# A Nanobody Against Lipase 1: Substitutions at the Interface

The target is Lipase 1 from Erwiniaceae, shown here as a sequence that may be only one domain of the protein. The binder is a nanobody, and both chains are numbered sequentially from the first residue shown.

Target sequence: MKPLHAQYLFCCATLSLLSPLPAMAWSDLTVFGDSLSDGGNVGRFTYDGATHPLYDEIVAQSLGDNLRPSSQGGSNYAEGGAVAVPAINPLFNTQDQLDSYLAARGGRADSDGLYIHWIGGNDLAAAALAPPRCPADSG

Starting design: DVQLVESGGGLVQPGGSLRLSCAASESSLGKYRMAWYRQGPGEQRELVAVINPDLLTGYADSVKGRFTISRDNAKNMVYLLMSNLRPEDTAVYYCNRIGFGPWGQGTQVTVSS

Every structure and every outcome described below is a model's prediction; nothing here has been measured at the bench.

## Trial 1: Leu56→Val, Ile98→Val and Gly99→Ser

The parent is the starting design. One substitution, Leu56→Val, falls in CDR2 of the binder; the other two, Ile98→Val and Gly99→Ser, are neighbours in CDR3. The model gives the parent no reliable placement on the target, so what the old residues touch cannot be said.

With the three substitutions tried together, binding to the target rises by a large margin, per the model, and the triple variant becomes the parent. A trustworthy complex now appears. Binder Val56 rests against target Pro90 and Leu91, while Val98 only grazes Glu79 and Phe92. Ser99 sits against Asn41 and Glu79, hydrogen-bonds to Glu79, and uses its backbone to hydrogen-bond to Ser70. Serine brings a hydroxyl that glycine lacks, which probably helps beside a polar, acidic patch, but the trial cannot divide the gain among the three changes.

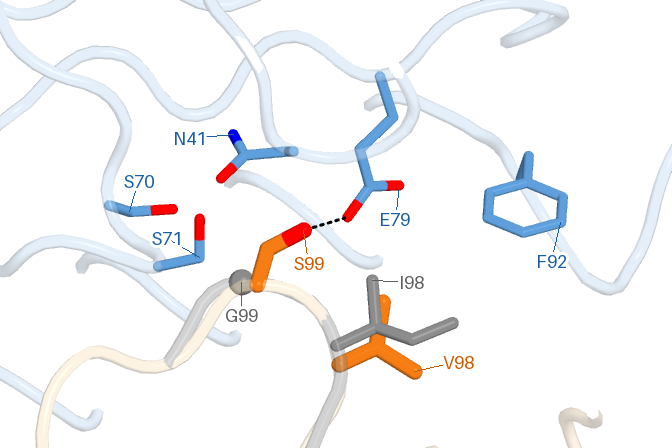
Gly99→Ser and Ile98→Val in close-up, with the old side chains gray, the new ones orange, and target residues Asn41, Ser70, Ser71, Glu79 and Phe92 blue. Only one of the repeated predictions is pictured each time, with dashes for its possible hydrogen bonds; only those that persist from model to model count as bonds in the text.

## Trial 2: Val50→Phe and Gly58→Met

Both substitutions lie in CDR2. In the parent, Val50 nestles against target Leu91 and Phe92, and Gly58 just brushes Leu91.

With Val50→Phe and Gly58→Met installed, the binder is predicted to prove far inferior, and the parent stands. The model no longer finds a dependable placement, so there are no new contacts to read. Both new side chains are much larger than the old ones, and crowding against Leu91 and Phe92 is a plausible cause, though which substitution matters more is left open.

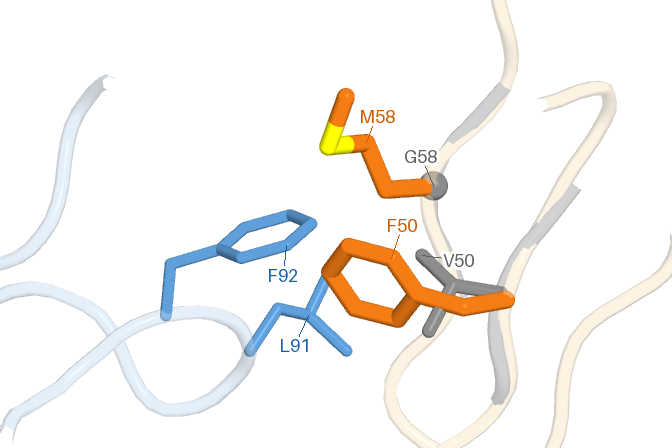
Val50→Phe and Gly58→Met, laid onto the earlier design's pose, near target Leu91 and Phe92.

## Trial 3: Val98→Leu

Position 98 is in CDR3, where the parent's valine makes only light contact with target Glu79 and Phe92.

With Val98→Leu, the predicted affinity of the binder for the target rises, and leucine is carried forward. Leu98 now lies firmly against Phe92. Elsewhere, the salt bridge between binder Arg33 and target Asp96 disappears from the model, evidently without cancelling the gain. The likely reason is size: leucine offers more nonpolar surface than valine to an aromatic neighbour.

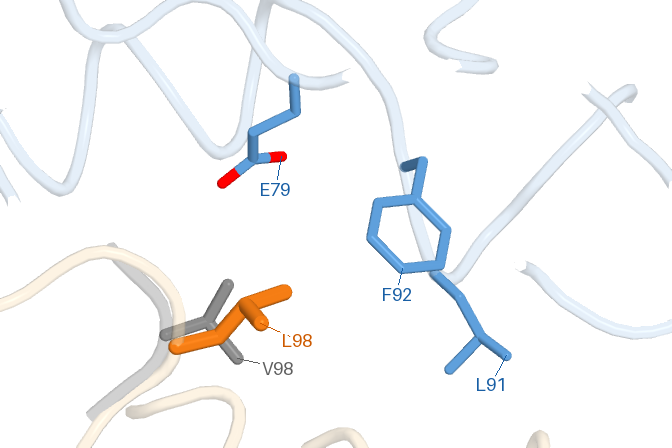
Val98→Leu in close-up, with target Glu79, Leu91 and Phe92.

## Trial 4: Gly58→Tyr

This trial returns to CDR2 and to Gly58, which has no side chain and merely skims target Leu91.

Against the target, the Gly58→Tyr form is predicted to perform worse than the parent, which is kept. The tyrosine does find a partner, settling against Phe92. In the same model, however, binder Val50 loses its contact with Phe92 and binder Phe100 loses its contact with Ser100. A bulky ring seems to claim space that the parent's smaller contacts were using, so one new contact comes at the price of two old ones.

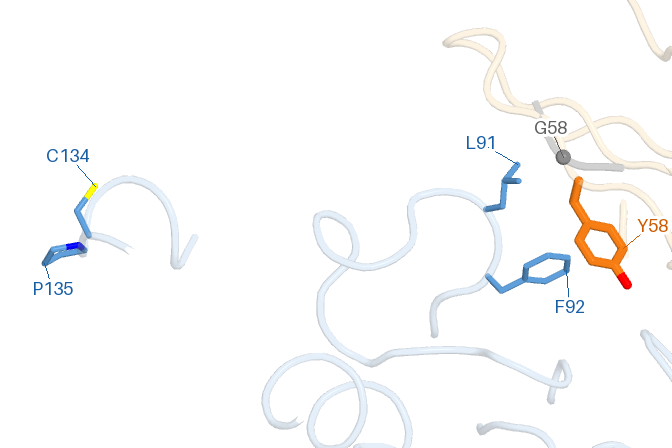
Gly58→Tyr in close-up, with target Leu91, Phe92, Cys134 and Pro135.

## Trial 5: Asn52→His, Val56→Thr and Tyr59→Glu

All three substitutions are in or beside the CDR2 loop. Asn52 hydrogen-bonds to the backbone of target Pro90 and rests on Leu91; Val56 covers Pro90 and Leu91; Tyr59 has no steady contact with the target.

Binding after Asn52→His, Val56→Thr and Tyr59→Glu is weaker, by prediction, and the parent is unchanged. His52 keeps both of asparagine's interactions and adds a hydrogen bond to Asp96. Thr56 keeps Leu91 but lets go of Pro90, and Glu59 touches nothing steadily. In CDR3, a backbone-to-backbone hydrogen bond between Ser99 and target Ser71 is lost, as is the contact of Phe100 with Ser100. Threonine is more polar than valine and may suit Pro90 less well, but the three changes cannot be separated.

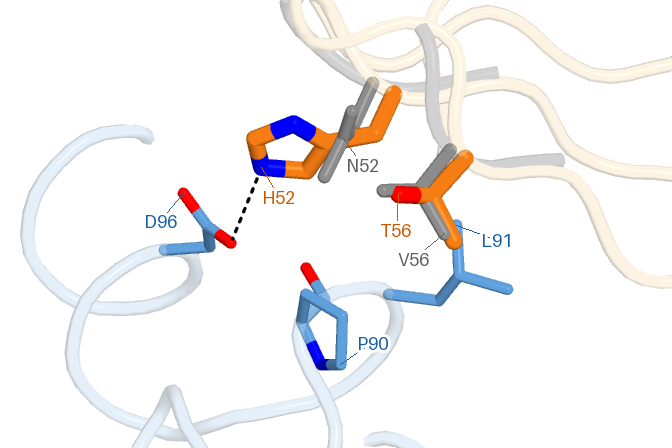
Asn52→His and Val56→Thr in close-up, with target Pro90, Leu91 and Asp96.

## Trial 6: Val56→Phe and Gly58→Val

Again the changes are in CDR2. Val56 lies across target Pro90 and Leu91, and Gly58 brushes Leu91.

With Val56→Phe and Gly58→Val tried as a pair, binding to the target drops sharply, per the model, and the parent remains in place. No reliable pose survives, so the new side chains have no contacts to report. Added bulk at position 58 is one suspect, since tyrosine there also fares worse on its own, but this pair does not settle the matter.

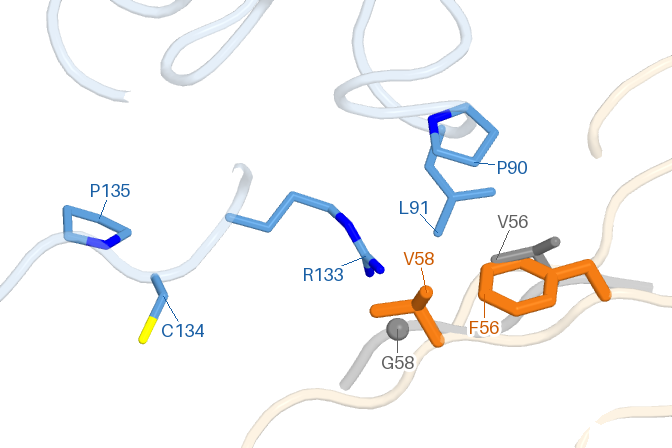
Val56→Phe and Gly58→Val in close-up, with target Pro90, Leu91, Arg133, Cys134 and Pro135.

## Trial 7: Phe100→Met and Gly101→Ala

These neighbours sit in CDR3. Phe100 leans on target Ser100, and Gly101 lightly touches Ser70 and Ser71.

With Phe100→Met and Gly101→Ala installed, the binder is expected to prove superior, and both changes are carried forward. Met100 still covers Ser100 and now reaches Ala104 on the same target helix. Ala101 keeps its light touch on Ser70 and Ser71 and extends it to Gln72 and Gly73. Methionine's flexible, nonpolar chain probably suits the small residues of this helix, though the pair shares whatever credit is due.

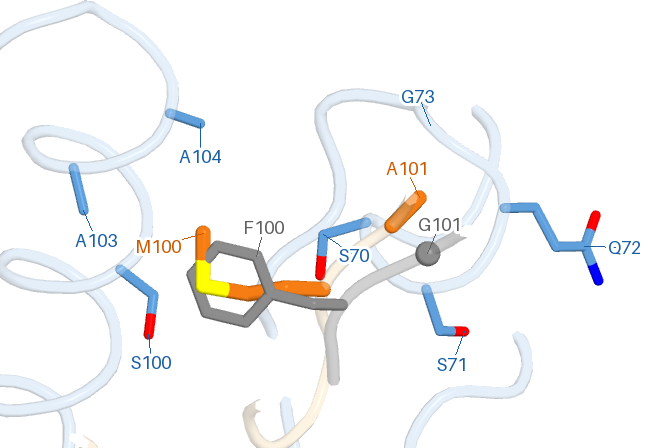
Phe100→Met and Gly101→Ala in close-up, with target Ser70, Ser71, Gln72, Gly73, Ser100, Ala103 and Ala104.

## Trial 8: Val56→Trp and Met100→Gln

One substitution is in CDR2 and the other in CDR3. Val56 lies against target Pro90 and Leu91; Met100 lies against Ser100 and Ala104.

With Val56→Trp and Met100→Gln, the predicted affinity of the binder for the target falls, and the parent is retained. Trp56 holds the same two neighbours as valine did. Gln100 gains a hydrogen bond to Ser100 but gives up the contact with Ala104. A polar amide is a poorer match than methionine for a nonpolar alanine, which may explain the loss, though the tryptophan cannot be cleared of blame.

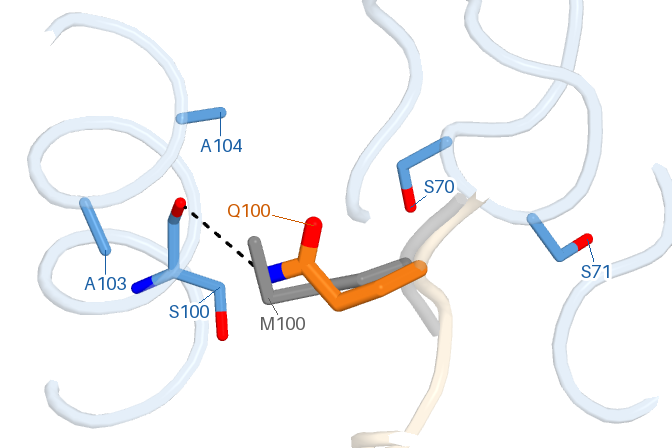
Met100→Gln in close-up, with target Ser70, Ser71, Ser100, Ala103 and Ala104.

## Trial 9: Ser99→Thr, Met100→Leu and Ala101→Pro

Three consecutive CDR3 residues change. Ser99 rests against target Asn41 and Glu79, hydrogen-bonds to Glu79, and makes backbone hydrogen bonds to Ser70 and to the backbone of Ser71. Met100 covers Ser100 and Ala104, and Ala101 grazes the stretch from Ser70 to Gly73.

Against the target, the Ser99→Thr, Met100→Leu and Ala101→Pro form is predicted to perform worse than the parent, which stays. Thr99 keeps the packing and the backbone bonds but exchanges its hydrogen bond to Glu79 for one to Ser100. Leu100 loses Ala104, and Pro101 now sits closely against Ser71. Binder Tyr37 gains a hydrogen bond to the backbone of Asn41. The lost interactions with Glu79 and Ala104 may outweigh these gains, but no single change can be held responsible.

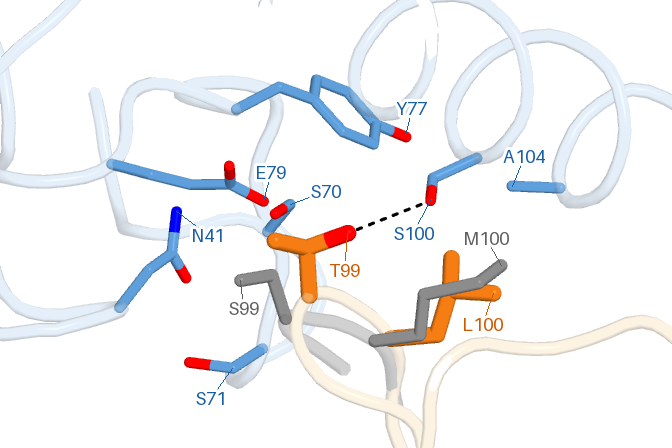
Ser99→Thr and Met100→Leu in close-up, with target Asn41, Ser70, Ser71, Tyr77, Glu79, Ser100 and Ala104.

## Trial 10: Asn52→Met

In CDR2, the side chain of Asn52 hydrogen-bonds to the backbone of target Pro90 and also lies on Leu91.

Binding after Asn52→Met is weaker, by prediction, and asparagine is kept. Met52 still covers Leu91, but the bond to Pro90 is gone. Binder Val50 and Val56 also lose their contacts with Phe92 and Pro90, respectively, while Arg33 picks up a hydrogen bond to Ser100. Methionine is nonpolar and a poor replacement for asparagine's hydrogen-bonding amide, which is the likely root of the loss.

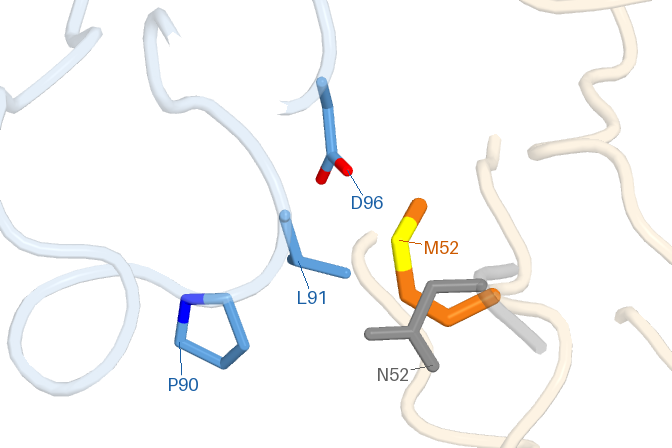
Asn52→Met in close-up, with target Pro90, Leu91 and Asp96.

## Trial 11: Tyr32→His

Tyr32 belongs to CDR1 and makes only slight contact with target Ala103.

With Tyr32→His tried alone, binding to the target holds about steady, per the model, and the parent is left as it was. His32 brushes Ala103 just as tyrosine did. So light a contact probably contributes little, leaving little to lose.

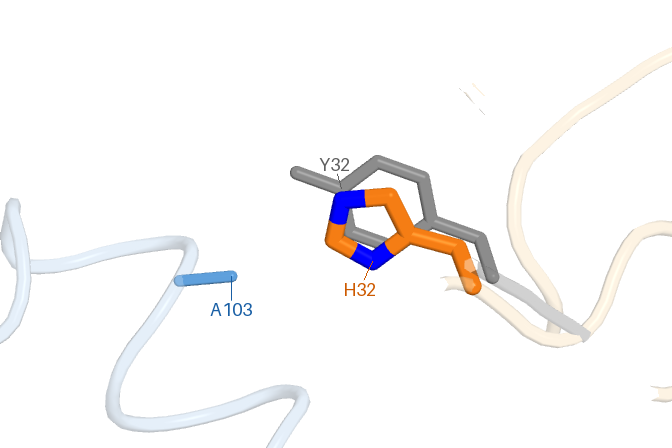
Tyr32→His in close-up, with target Ala103.

## Trial 12: Ile51→Glu, Gly58→Pro and Ser99→Leu

Two substitutions are in CDR2 and one is in CDR3. Ile51 and Gly58 each skim target Leu91. Ser99 holds its place against Asn41 and Glu79, with its hydrogen bonds to Glu79, Ser70 and Ser71.

With Ile51→Glu, Gly58→Pro and Ser99→Leu installed, the binder is predicted to prove far inferior, and the parent stands. The model offers no dependable placement, so the new contacts are unknown. Leucine cannot replace serine's hydrogen bond to Glu79, and a charged glutamate is an unlikely companion for Leu91; either could contribute, and the trial does not say which does.

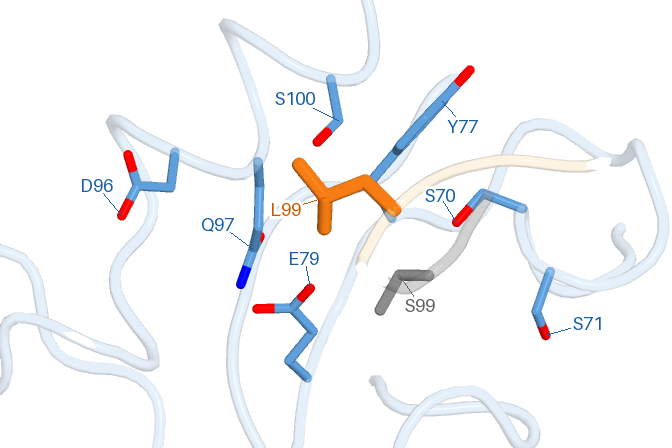
Ser99→Leu, laid onto the earlier design's pose, near target Ser70, Ser71, Tyr77, Glu79, Asp96, Gln97 and Ser100.

## Trial 13: Arg33→Tyr

Arg33, in CDR1, forms a salt bridge with target Glu79, hydrogen-bonds to the backbone of Leu91, and lies against Asp96.

With Arg33→Tyr, the predicted affinity of the binder for the target falls steeply, and arginine is retained. The complex is no longer placed with any confidence, so tyrosine's contacts cannot be described. The probable reason is charge: tyrosine has no positive group to answer the two acidic residues.

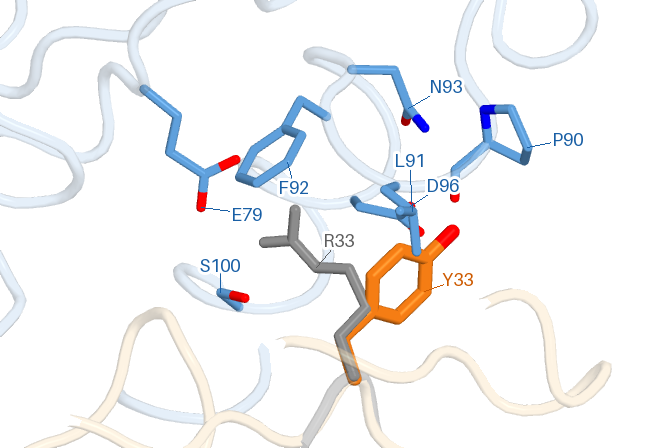
Arg33→Tyr, laid onto the earlier design's pose, near target Glu79, Pro90, Leu91, Phe92, Asn93, Asp96 and Ser100.

## Trial 14: Ser99→Arg

Here Ser99 changes alone. In the parent it touches target Asn41 and Glu79, and it hydrogen-bonds to Glu79, Ser70 and Ser71.

Against the target, the Ser99→Arg form is predicted to perform far worse than the parent, which is kept. Again no credible pose emerges. Arginine's positive charge might seem welcome near Glu79, so its size is the likelier problem: it is far longer than the serine that fits there.

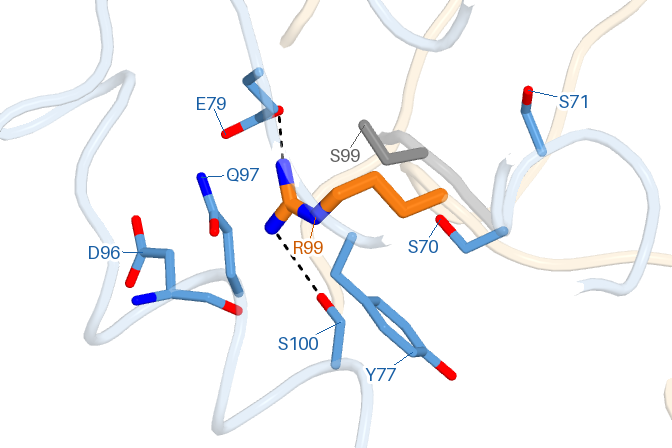
Ser99→Arg in close-up, with target Ser70, Ser71, Tyr77, Glu79, Asp96, Gln97 and Ser100.

## Trial 15: Val56→Tyr

Val56, in CDR2, covers target Pro90 and Leu91.

Binding after Val56→Tyr is about the same, by prediction, and the parent keeps its valine. Tyr56 rests on the same two residues. An aromatic ring can evidently cover this nonpolar surface about as well as valine does, without adding a new partner.

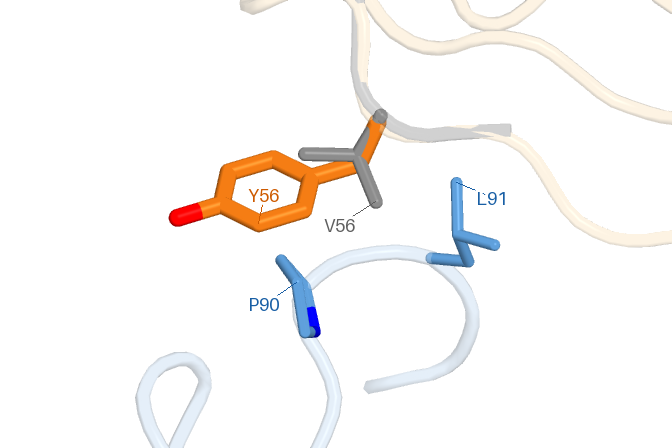
Val56→Tyr in close-up, with target Pro90 and Leu91.

## Trial 16: Arg33→Asn

Arg33 in the parent pairs with target Glu79 through a salt bridge, hydrogen-bonds to the backbone of Leu91, and lies against Asp96.

With Arg33→Asn tried, binding to the target drops sharply, per the model, and the parent is unchanged. Asn33 keeps the hydrogen bond to the Leu91 backbone and forms another to Asp96, but the salt bridge with Glu79 is gone. Nearby, binder Leu98 now touches Glu79, and Met100 loses Ala104. Asparagine is shorter and uncharged, so its hydrogen bonds probably cannot make up for the missing ion pair.

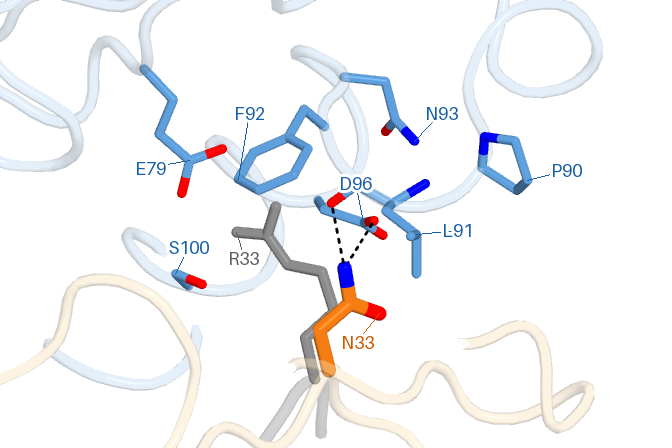
Arg33→Asn in close-up, with target Glu79, Pro90, Leu91, Phe92, Asn93, Asp96 and Ser100.

## The Best Design

The best design overall is the parent left standing after the last trial. It differs from the starting design by Leu56→Val, Ile98→Leu, Gly99→Ser, Phe100→Met and Gly101→Ala, and its predicted binding is far better than that of the start.

Final design: DVQLVESGGGLVQPGGSLRLSCAASESSLGKYRMAWYRQGPGEQRELVAVINPDLVTGYADSVKGRFTISRDNAKNMVYLLMSNLRPEDTAVYYCNRLSMAPWGQGTQVTVSS

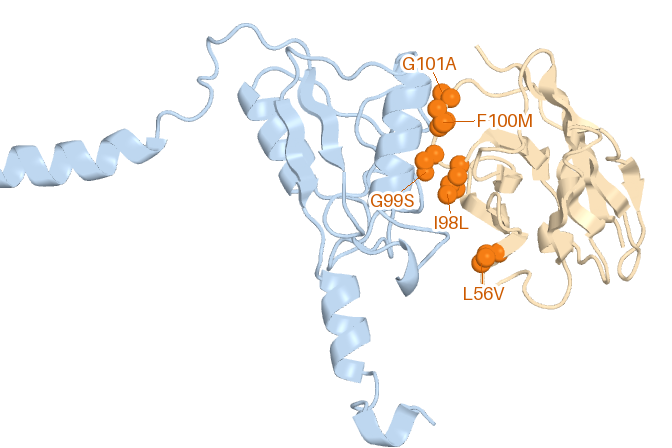
The whole final complex, with the target pale blue, the binder pale orange, and the side chains that differ from the start shown as orange spheres.

## What This Target Wants from a Binder

The predictions favor a binder that meets two kinds of surface at once: an acidic, polar region around Glu79, Asp96 and Ser70–Ser71, and a nonpolar ridge formed by Pro90, Leu91 and Phe92.

For the acidic region, position 33 is the clearest case. Arginine is favored, and both neutral replacements, each tried alone, are predicted to cost a great deal. Position 99 favors a small side chain that can hydrogen-bond. Arginine alone is heavily disfavored there; leucine and threonine also appear in weaker variants, but only alongside other changes.

For the ridge, position 98 favors leucine over valine, and position 52 favors asparagine, whose hydrogen bond to the Pro90 backbone methionine cannot supply. Position 56 is more forgiving, since valine and tyrosine come out about equal. Val50 and the framework residue Leu47 also lie against the ridge, though neither is tested alone. Position 58 is best left as glycine: tyrosine alone is predicted to weaken binding, and every other replacement there sits in a variant that loses its pose.

Facing the helix, methionine at position 100 reaches both Ser100 and Ala104. Glutamine and leucine each lose Ala104 in weaker variants, but always in company, so this preference is less certain. Position 32 appears to matter little.

What the predictions advise against, then, is removing the positive charge at 33, placing a long side chain at 99, or adding bulk at 58. They also suggest that a new contact is no guarantee of a gain, because several weaker variants acquire one while losing others.